A proline in a loop just beyond a helix is the landmark of this site on large ribosomal subunit protein eL38. Both chains of the starting antibody Fv close around it, while the heavy chain also lies across the neighboring helices.

Target sequence: MQGGMGTRPPRIEEIKDFLLTARRKDAKSVKIKKNKDNVKFKVRCSRYLYTLVITDKEKAEKLKQSLPPGIGGCGSPGSGGGGGR

Starting design: VH: QVQLVQSGAEVKKPGASVKVSCRASGYSVTDHNVSWVRQAPGQGLEWMGWIMPMLGVADYSQKLQGRVTMTTDTSTNTVYMELRTLQSDDTAVYYCARKSDKDKSKSARVGMGVWGQGTTVTVSS VL: DVVMTQSPLSLPVTLGQPASISCRSSQSLVSSKGDNYLNWFQQGPGQSPRRLIYKASNRSSGVPDRFSGSGSGTDFTLKISRVEAEDVGVYYCMQSFQLPFTFGGGTKVEIK

Predicted starting complex, target first:
């Protein structure tokens, strides 16, 4: 189910743009939700929750396997070292 | 057996481009990400970037951003790396590398278990 | 970028004796799941690199058990329990925790 509520709900249509968003300094976490017919990848940034929807399960698995291991399910850590989020 | 076979040595002038091929055999090129690594004479290893053929995207090291392009040709099961605006310090052996099928981790960041033989690129004035 | 520092730069060894190589990273390489994204490679004279260890301590298939990796966070060690003639070459650590992947400067192992 696509679409959002409220002002300017950002939906990312391309994997390249999702990867760029996930690398932003204000990216806090990535969550992956497997549904029956698709897989949703959500990156929480300071202002928005950006969502990529992938229906091809093989592509979704490959994307999951390629994501940075430091973007976890936990909240954003405080500023630590140069490698923050 | 899984193999990565690279194109032959190249001699280039400064300002030219080079396109190195890495032909996969024993698997479909779309099944794994492919890294490119170079080594200048007498120097260490430098990761240049990787291409994710299943996803249709590539990531490049910032040092090379704007000069490097990586592509996939599924009809020939081949990955290419093109480096433009060559300078003398681009003289190196260029390697392609991918994940081993025998790794116990599914992460693409556990990679470079299978290497091509290397392609020598010489940039001379 | 994550800076990887190896020591020593040159390591002359005696056949049959142990050898130890250190690698330090400028940032932690530990994921939230506890995995360390540190890898070890060996490059013999005139050869392509060969991966020895992934995730700090897992031997790649076909790598002899005289090679072992240890460490966590920012400090990592590769050990060779009994050096053999085929072990000569340059050893590199590499972090694969974040892009760009970065290698250490190398440790040249020679038989003295």
């Amino acid at each position: 189910m696509q679409g959002g509520m409220g002002t300017r709900p950002p939906r990312i249509e391309e994997i390249k743009d999702f990867l760029l968003t996930a690398r932003r300094k204000d990216a806090k976490s990535v969550k992956i939700k497997k549904n029956k017919d698709n897989v949703k990848f959500k990156v929480r940034c300071s202002r928005y929750l950006y969502t990529l929807v992938i229906t091809d399960k093989e592509k979704a698995e490959k994307l999951k396997q390629s994501l940075p291991p430091g973007i976890g399910g936990c909240g954003s850590p405080g500023s630590g070292g140069g490698g923050g989020r | 057996q899984v193999q990565l076979v690279q194109s032959g040595a190249e001699v280039k002038k400064p300002g030219a481009s080079v396109k190195v091929s890495c032909r996969a055999s024993g698997y479909s090129v779309t099944d794994h990400n492919v890294s490119w690594v170079r080594q200048a004479p007498g120097q260490g290893l430098e990761w240049m970037g990787w291409i994710m053929p299943m996803l249709g995207v590539a990531d490049y090291s910032q040092k090379l951003q704007g000069r490097v392009t990586m592509t996939t040709d599924t009809s020939t099961n081949t990955v290419y790396m093109e480096l433009r605006t060559l300078q003398s310090d681009d003289t190196a052996v260029y390697y392609c590398a991918r994940k081993s099928d025998k790794d116990k981790s599914k992460s693409a960041r556990v990679g470079m278990g299978v290497w091509g033989q290397g392609t020598t690129v010489t940039v001379s004035s | 970028d994550v800076v990887m520092t190896q020591s020593p730069l040159s390591l002359p060894v005696t056949l049959g004796q142990p050898a130890s190589i250190s690698c330090r990273s400028s940032q932690s390489l530990v994921s939230s799941k506890g995995d360390n994204y540190l890898n070890w490679f060996q490059q013999g004279p005139g050869q392509s690199p060969r991966r020895l260890i992934y995730k700090a301590s897992n031997r790649s298939s076909g790598v002899p058990d005289r090679f072992s990796g240890s460490g966590s966070g920012t400090d990592f060690t590769l050990k060779i329990s009994r050096v053999e003639a085929e072990d000569v070459g340059v050893y590199y650590c590499m972090q694969s925790f974040q892009l760009p992947f970065t290698f250490g400067g190398g440790t040249k192992v020679e038989i003295k």

HC and LC denote the antibody's heavy and light chains, and residues are numbered sequentially along each chain. All structures and binding outcomes here come from computation, not experiment. Each round tests a mutation in the incumbent, the best design so far.

Round 1. HC Asp31, in CDR-H1, hydrogen-bonds through its backbone to target Lys62. What happens when its charge is reversed by mutating HC Asp31 to Lys?

Result: Predicted binding is essentially unchanged, and the starting design remains the incumbent. The hydrogen bond survives, presumably because it does not involve the side chain.

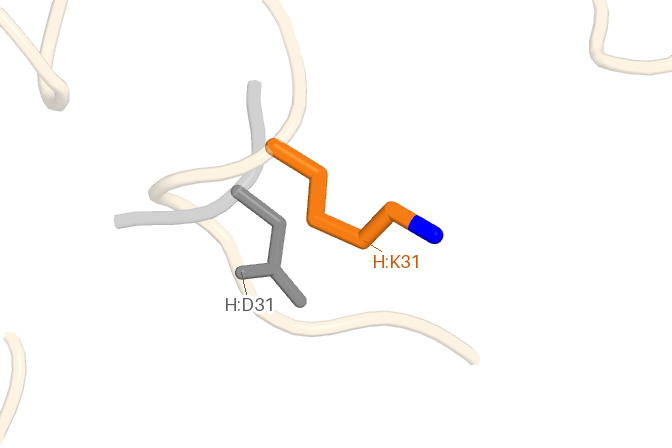
HC Asp31 to Lys, with the old side chain gray and the new one orange; target residues, blue in close-ups, are too distant to appear here. Throughout, dashed lines are the polar contacts of just the one model drawn; the text goes by what most predictions agree on, which may be fewer bonds.

Round 2. LC Asn58, in CDR-L2, has no lasting contact with the target. How does LC Asn58 to Thr fare?

Result: The mutation is predicted to be neutral and is not kept. Threonine does not engage the target either.

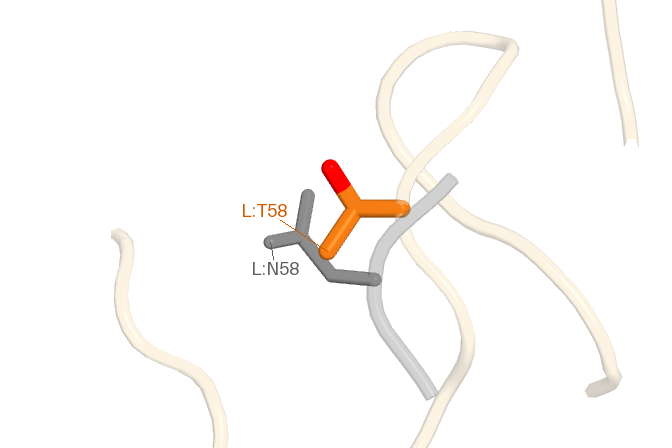
LC Asn58 to Thr, with no target residue near enough to draw.

Round 3. HC Leu55, in CDR-H2, nestles against Ile15, Lys59, Lys62 and Leu63 on the target's helices. What is the effect of shortening HC Leu55 to Val?

Result: The variant is predicted to bind about as tightly as the incumbent, so leucine stays. Valine loses target Lys59 but reaches the others, which suggests that a smaller aliphatic group covers this hydrophobic patch adequately.

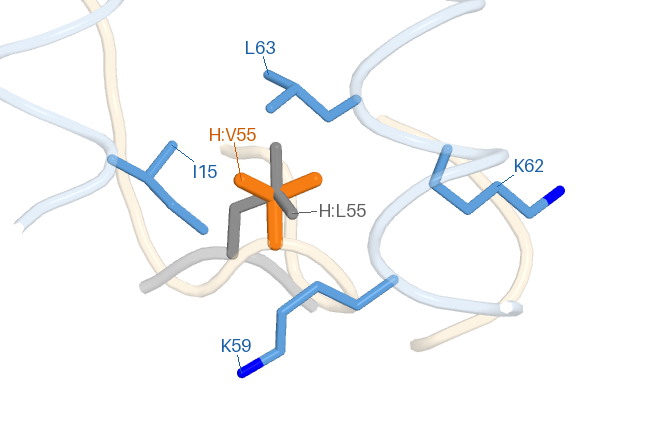
HC Leu55 to Val, with target Ile15, Lys59, Lys62 and Leu63.

Round 4. HC Asp31 to Leu puts a hydrophobic side chain on the residue whose backbone bonds to target Lys62. Does that matter?

Result: Predicted binding stays about the same, and aspartate is retained. Leucine makes the same backbone bond, so the charge appears dispensable.

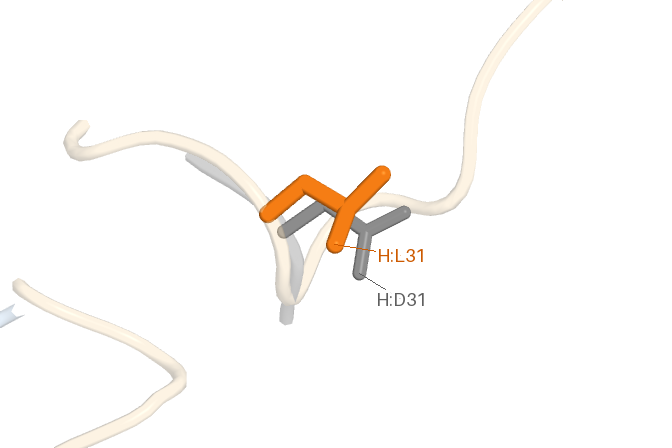
HC Asp31 to Leu, with no target residue in drawing range.

Round 5. LC Gln27, in CDR-L1, forms no persistent interaction with the target. What follows from LC Gln27 to Asn?

Result: This is predicted to be neutral, and the incumbent stands. The shorter amide likewise finds no regular partner.

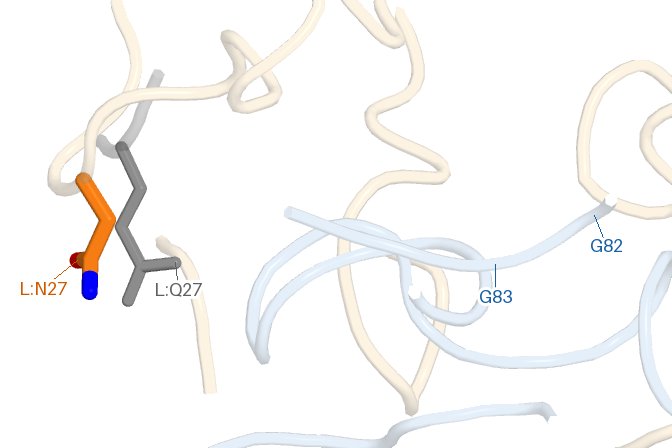
LC Gln27 to Asn, with target Gly82 and Gly83.

Round 6. HC His32, in CDR-H1, only grazes target Lys62. What does a larger ring do, as in HC His32 to Tyr?

Result: Predicted binding is unchanged, so histidine remains. Tyrosine makes no consistent contact, implying that the original glancing touch contributes little.

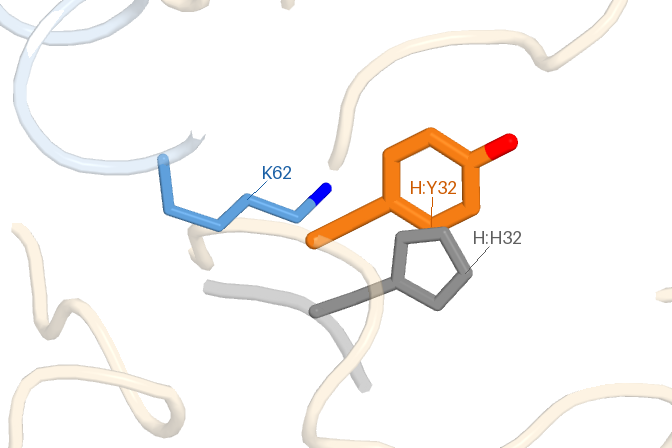
HC His32 to Tyr, with target Lys62.

Round 7. LC Gln27 to Leu replaces a polar residue that lacks a stable target partner with a nonpolar one. How does the design respond?

Result: The mutation is predicted neither to strengthen nor to weaken binding, and it is set aside. Leucine is as unengaged as glutamine and asparagine, so this position probably lies outside the working interface.

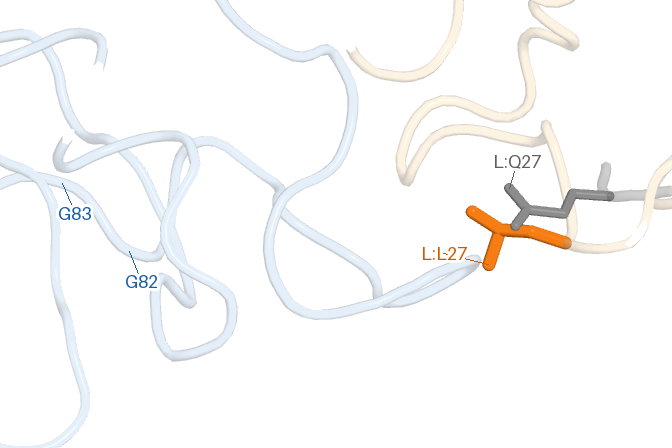
LC Gln27 to Leu, with target Gly82 and Gly83.

Round 8. HC Leu55 to Tyr brings an aromatic ring to the spot where leucine meets target Ile15, Lys59, Lys62 and Leu63. What is the outcome?

Result: The variant is predicted to bind far more weakly and is discarded. Tyrosine still lies against target Ile15, Lys62 and Leu63, and it hydrogen-bonds to the backbone of Lys59 and Leu63. Elsewhere, however, HC Ala108 loses its packing against target Ser66. Since leucine and valine both fit, the ring is probably too bulky and disturbs the seating of the antibody, at a cost the new bonds do not repay.

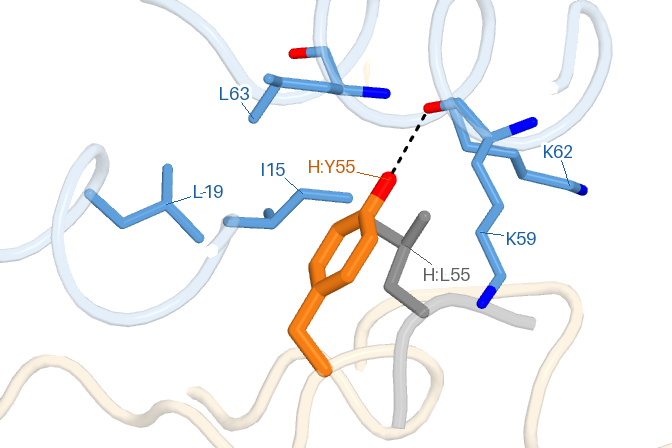
HC Leu55 to Tyr, with target Ile15, Leu19, Lys59, Lys62 and Leu63.

Round 9. HC Ala108, in CDR-H3, rests against target Ser66 and shares a backbone-to-backbone hydrogen bond with target Gln65. What comes of HC Ala108 to Asn?

Result: Predicted binding is reduced, and alanine stays. Asparagine preserves the backbone bond and replaces the packing against target Ser66 with a hydrogen bond. A snug methyl group may suit this close approach better than a larger amide, which must shed water to enter.

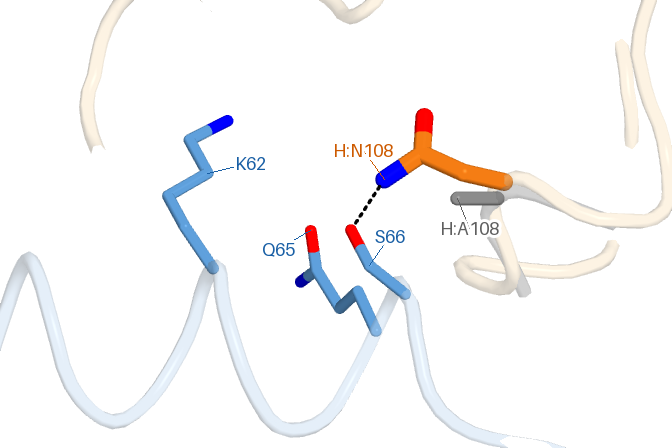
HC Ala108 to Asn, with the old binder laid onto the new pose and target Lys62, Gln65 and Ser66 drawn.

Round 10. HC Asp31 to Glu lengthens the acidic side chain at the backbone link to target Lys62. Does the extra reach make a difference?

Result: It is predicted to be neutral and is not adopted. The backbone bond persists, and no salt bridge forms. With aspartate, lysine, leucine and glutamate all behaving alike, the main chain seems to do the work here.

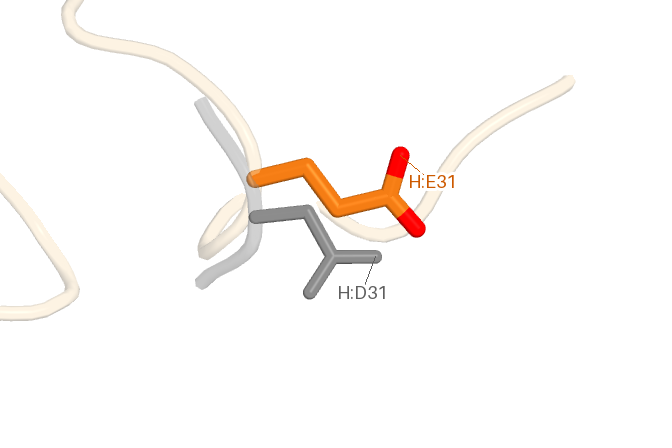
HC Asp31 to Glu, with no target residue close enough to show.

Round 11. HC Met54, in CDR-H2, lies along Glu58, Lys59 and Lys62 of a target helix. How does HC Met54 to Glu fare among these charged neighbors?

Result: The mutation is predicted to weaken binding, so methionine is retained. Glutamate packs only against target Lys62, and the antibody shifts on the target. The nonpolar stems of these target side chains may be what methionine exploits, and target Glu58 could also repel the new carboxylate.

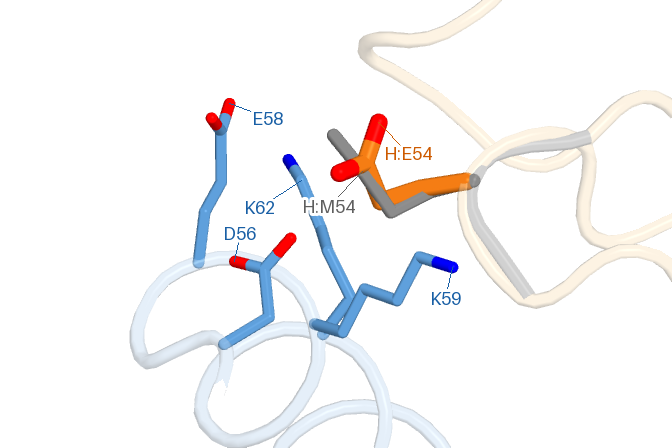
HC Met54 to Glu, with target Asp56, Glu58, Lys59 and Lys62.

Round 12. What if the same methionine, lying against target Glu58, Lys59 and Lys62, gives way to a branched side chain through HC Met54 to Leu?

Result: Predicted binding is about level with that of the incumbent, which keeps its place. Leucine preserves all of methionine's contacts, supporting the idea that this charged stretch of helix offers a hydrophobic resting surface.

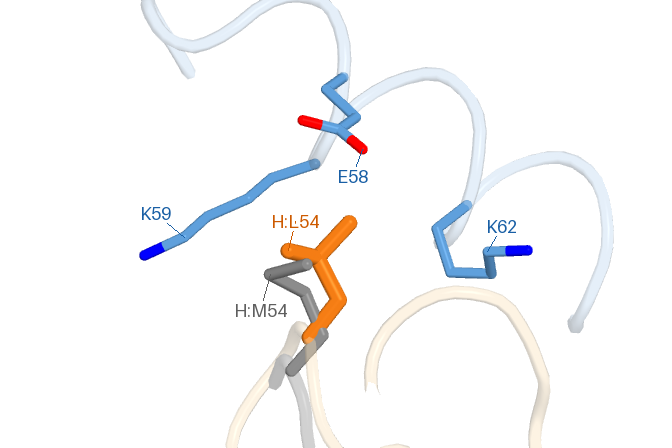
HC Met54 to Leu, with target Glu58, Lys59 and Lys62.

Round 13. HC Val57, in CDR-H2, leans on target Lys16. HC Val57 to Thr keeps the shape but swaps a methyl for a hydroxyl. What does that do?

Result: The variant is predicted to bind more tightly and becomes the incumbent. Threonine only brushes target Lys16 and Leu19, but contacts change elsewhere. LC Ser32 gains a backbone-to-backbone hydrogen bond with target Pro69. HC Asn33 loses its hydrogen bond to target Ser66, while HC Arg109 loses its bonds to the backbone of target Ser66 and Leu67 and now sits near target Arg23. A hydroxyl may be more comfortable beside a lysine, but these mixed changes do not clearly explain the gain.

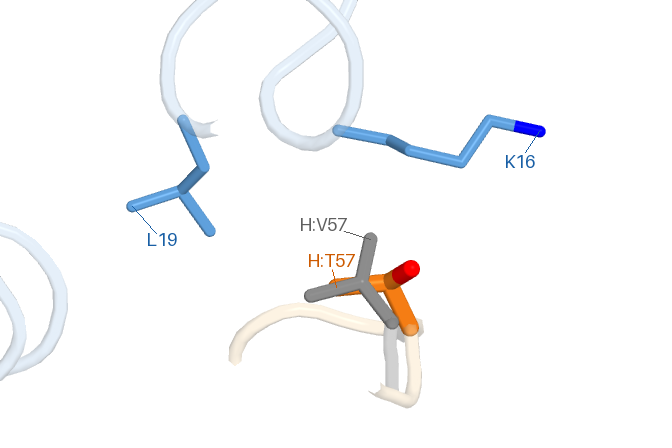
HC Val57 to Thr, with target Lys16 and Leu19.

Round 14. LC Tyr37, in CDR-L1, presses against target Pro69. With HC Thr57 now in place, what is the effect of LC Tyr37 to Trp?

Result: This mutation is predicted to be deleterious and is dropped. Tryptophan still meets target Pro69, but the backbone bond between that proline and LC Ser32 disappears. The larger ring may nudge the two loops out of alignment.

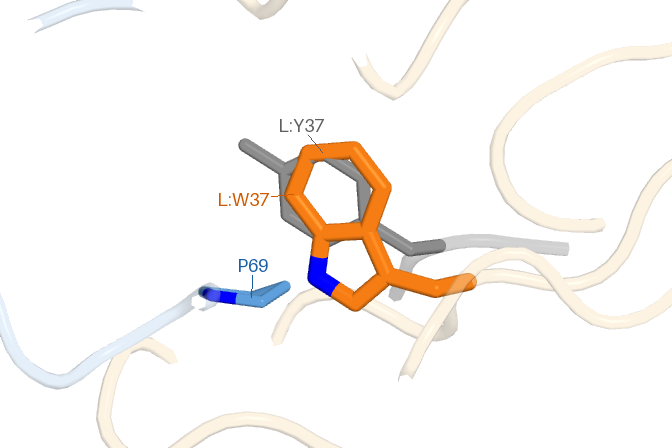
LC Tyr37 to Trp, with target Pro69.

Round 15. In the incumbent, HC Arg109 of CDR-H3 holds its positive charge close to that of target Arg23. What happens on mutating HC Arg109 to Tyr?

Result: Predicted binding is improved, and the mutation is carried forward. Tyrosine settles against target Leu67, Pro68 and Pro69. The likely benefit is relief of charge repulsion together with the good fit of an aromatic ring against prolines, though this round cannot separate the two.

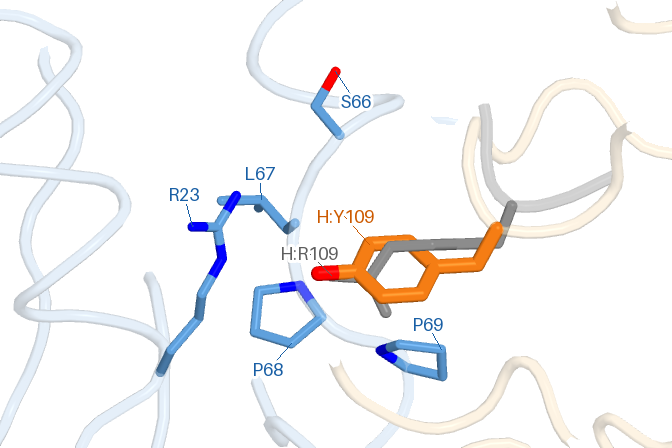
HC Arg109 to Tyr, with target Arg23, Ser66, Leu67, Pro68 and Pro69.

The best design overall combines HC Val57 to Thr with HC Arg109 to Tyr. It is predicted to bind far more tightly than the starting antibody, and its interface is modelled with confidence.

Final design: VH: QVQLVQSGAEVKKPGASVKVSCRASGYSVTDHNVSWVRQAPGQGLEWMGWIMPMLGTADYSQKLQGRVTMTTDTSTNTVYMELRTLQSDDTAVYYCARKSDKDKSKSAYVGMGVWGQGTTVTVSS VL: DVVMTQSPLSLPVTLGQPASISCRSSQSLVSSKGDNYLNWFQQGPGQSPRRLIYKASNRSSGVPDRFSGSGSGTDFTLKISRVEAEDVGVYYCMQSFQLPFTFGGGTKVEIK

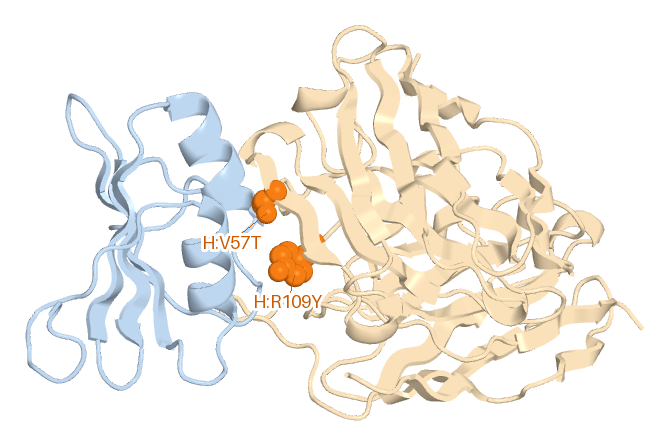
The whole final complex, with the target pale blue, the binder pale orange, and the mutated side chains HC Thr57 and HC Tyr109 as orange spheres.

Against this target, the predictions favor aromatic rings around the proline loop. HC Tyr109 covers target Leu67 through Pro69, and LC Tyr37, LC Phe97 and the small LC Ser31 also meet Pro69. LC Ser32 secures the loop through hydrogen bonds to the backbone of target Pro69 and Ile71.

On the helices, they favor moderately sized nonpolar side chains: methionine or leucine at HC 54 and leucine or valine at HC 55, with the more polar threonine preferred to valine at HC 57. Alanine suits HC 108, whereas HC 31 bonds through its backbone and tolerates varied side chains. Other contacts in the final model are untested by mutation: HC Met52 with target Leu19, HC Lys106 with target Gln65, and both the HC Asp59 salt bridge and LC Leu99 packing at target Arg23.

The predictions argue against tyrosine at HC 55, tryptophan at LC 37, glutamate at HC 54, asparagine at HC 108, and a positive charge at HC 109 near target Arg23. They suggest preserving close packing rather than trading it for extra hydrogen bonds.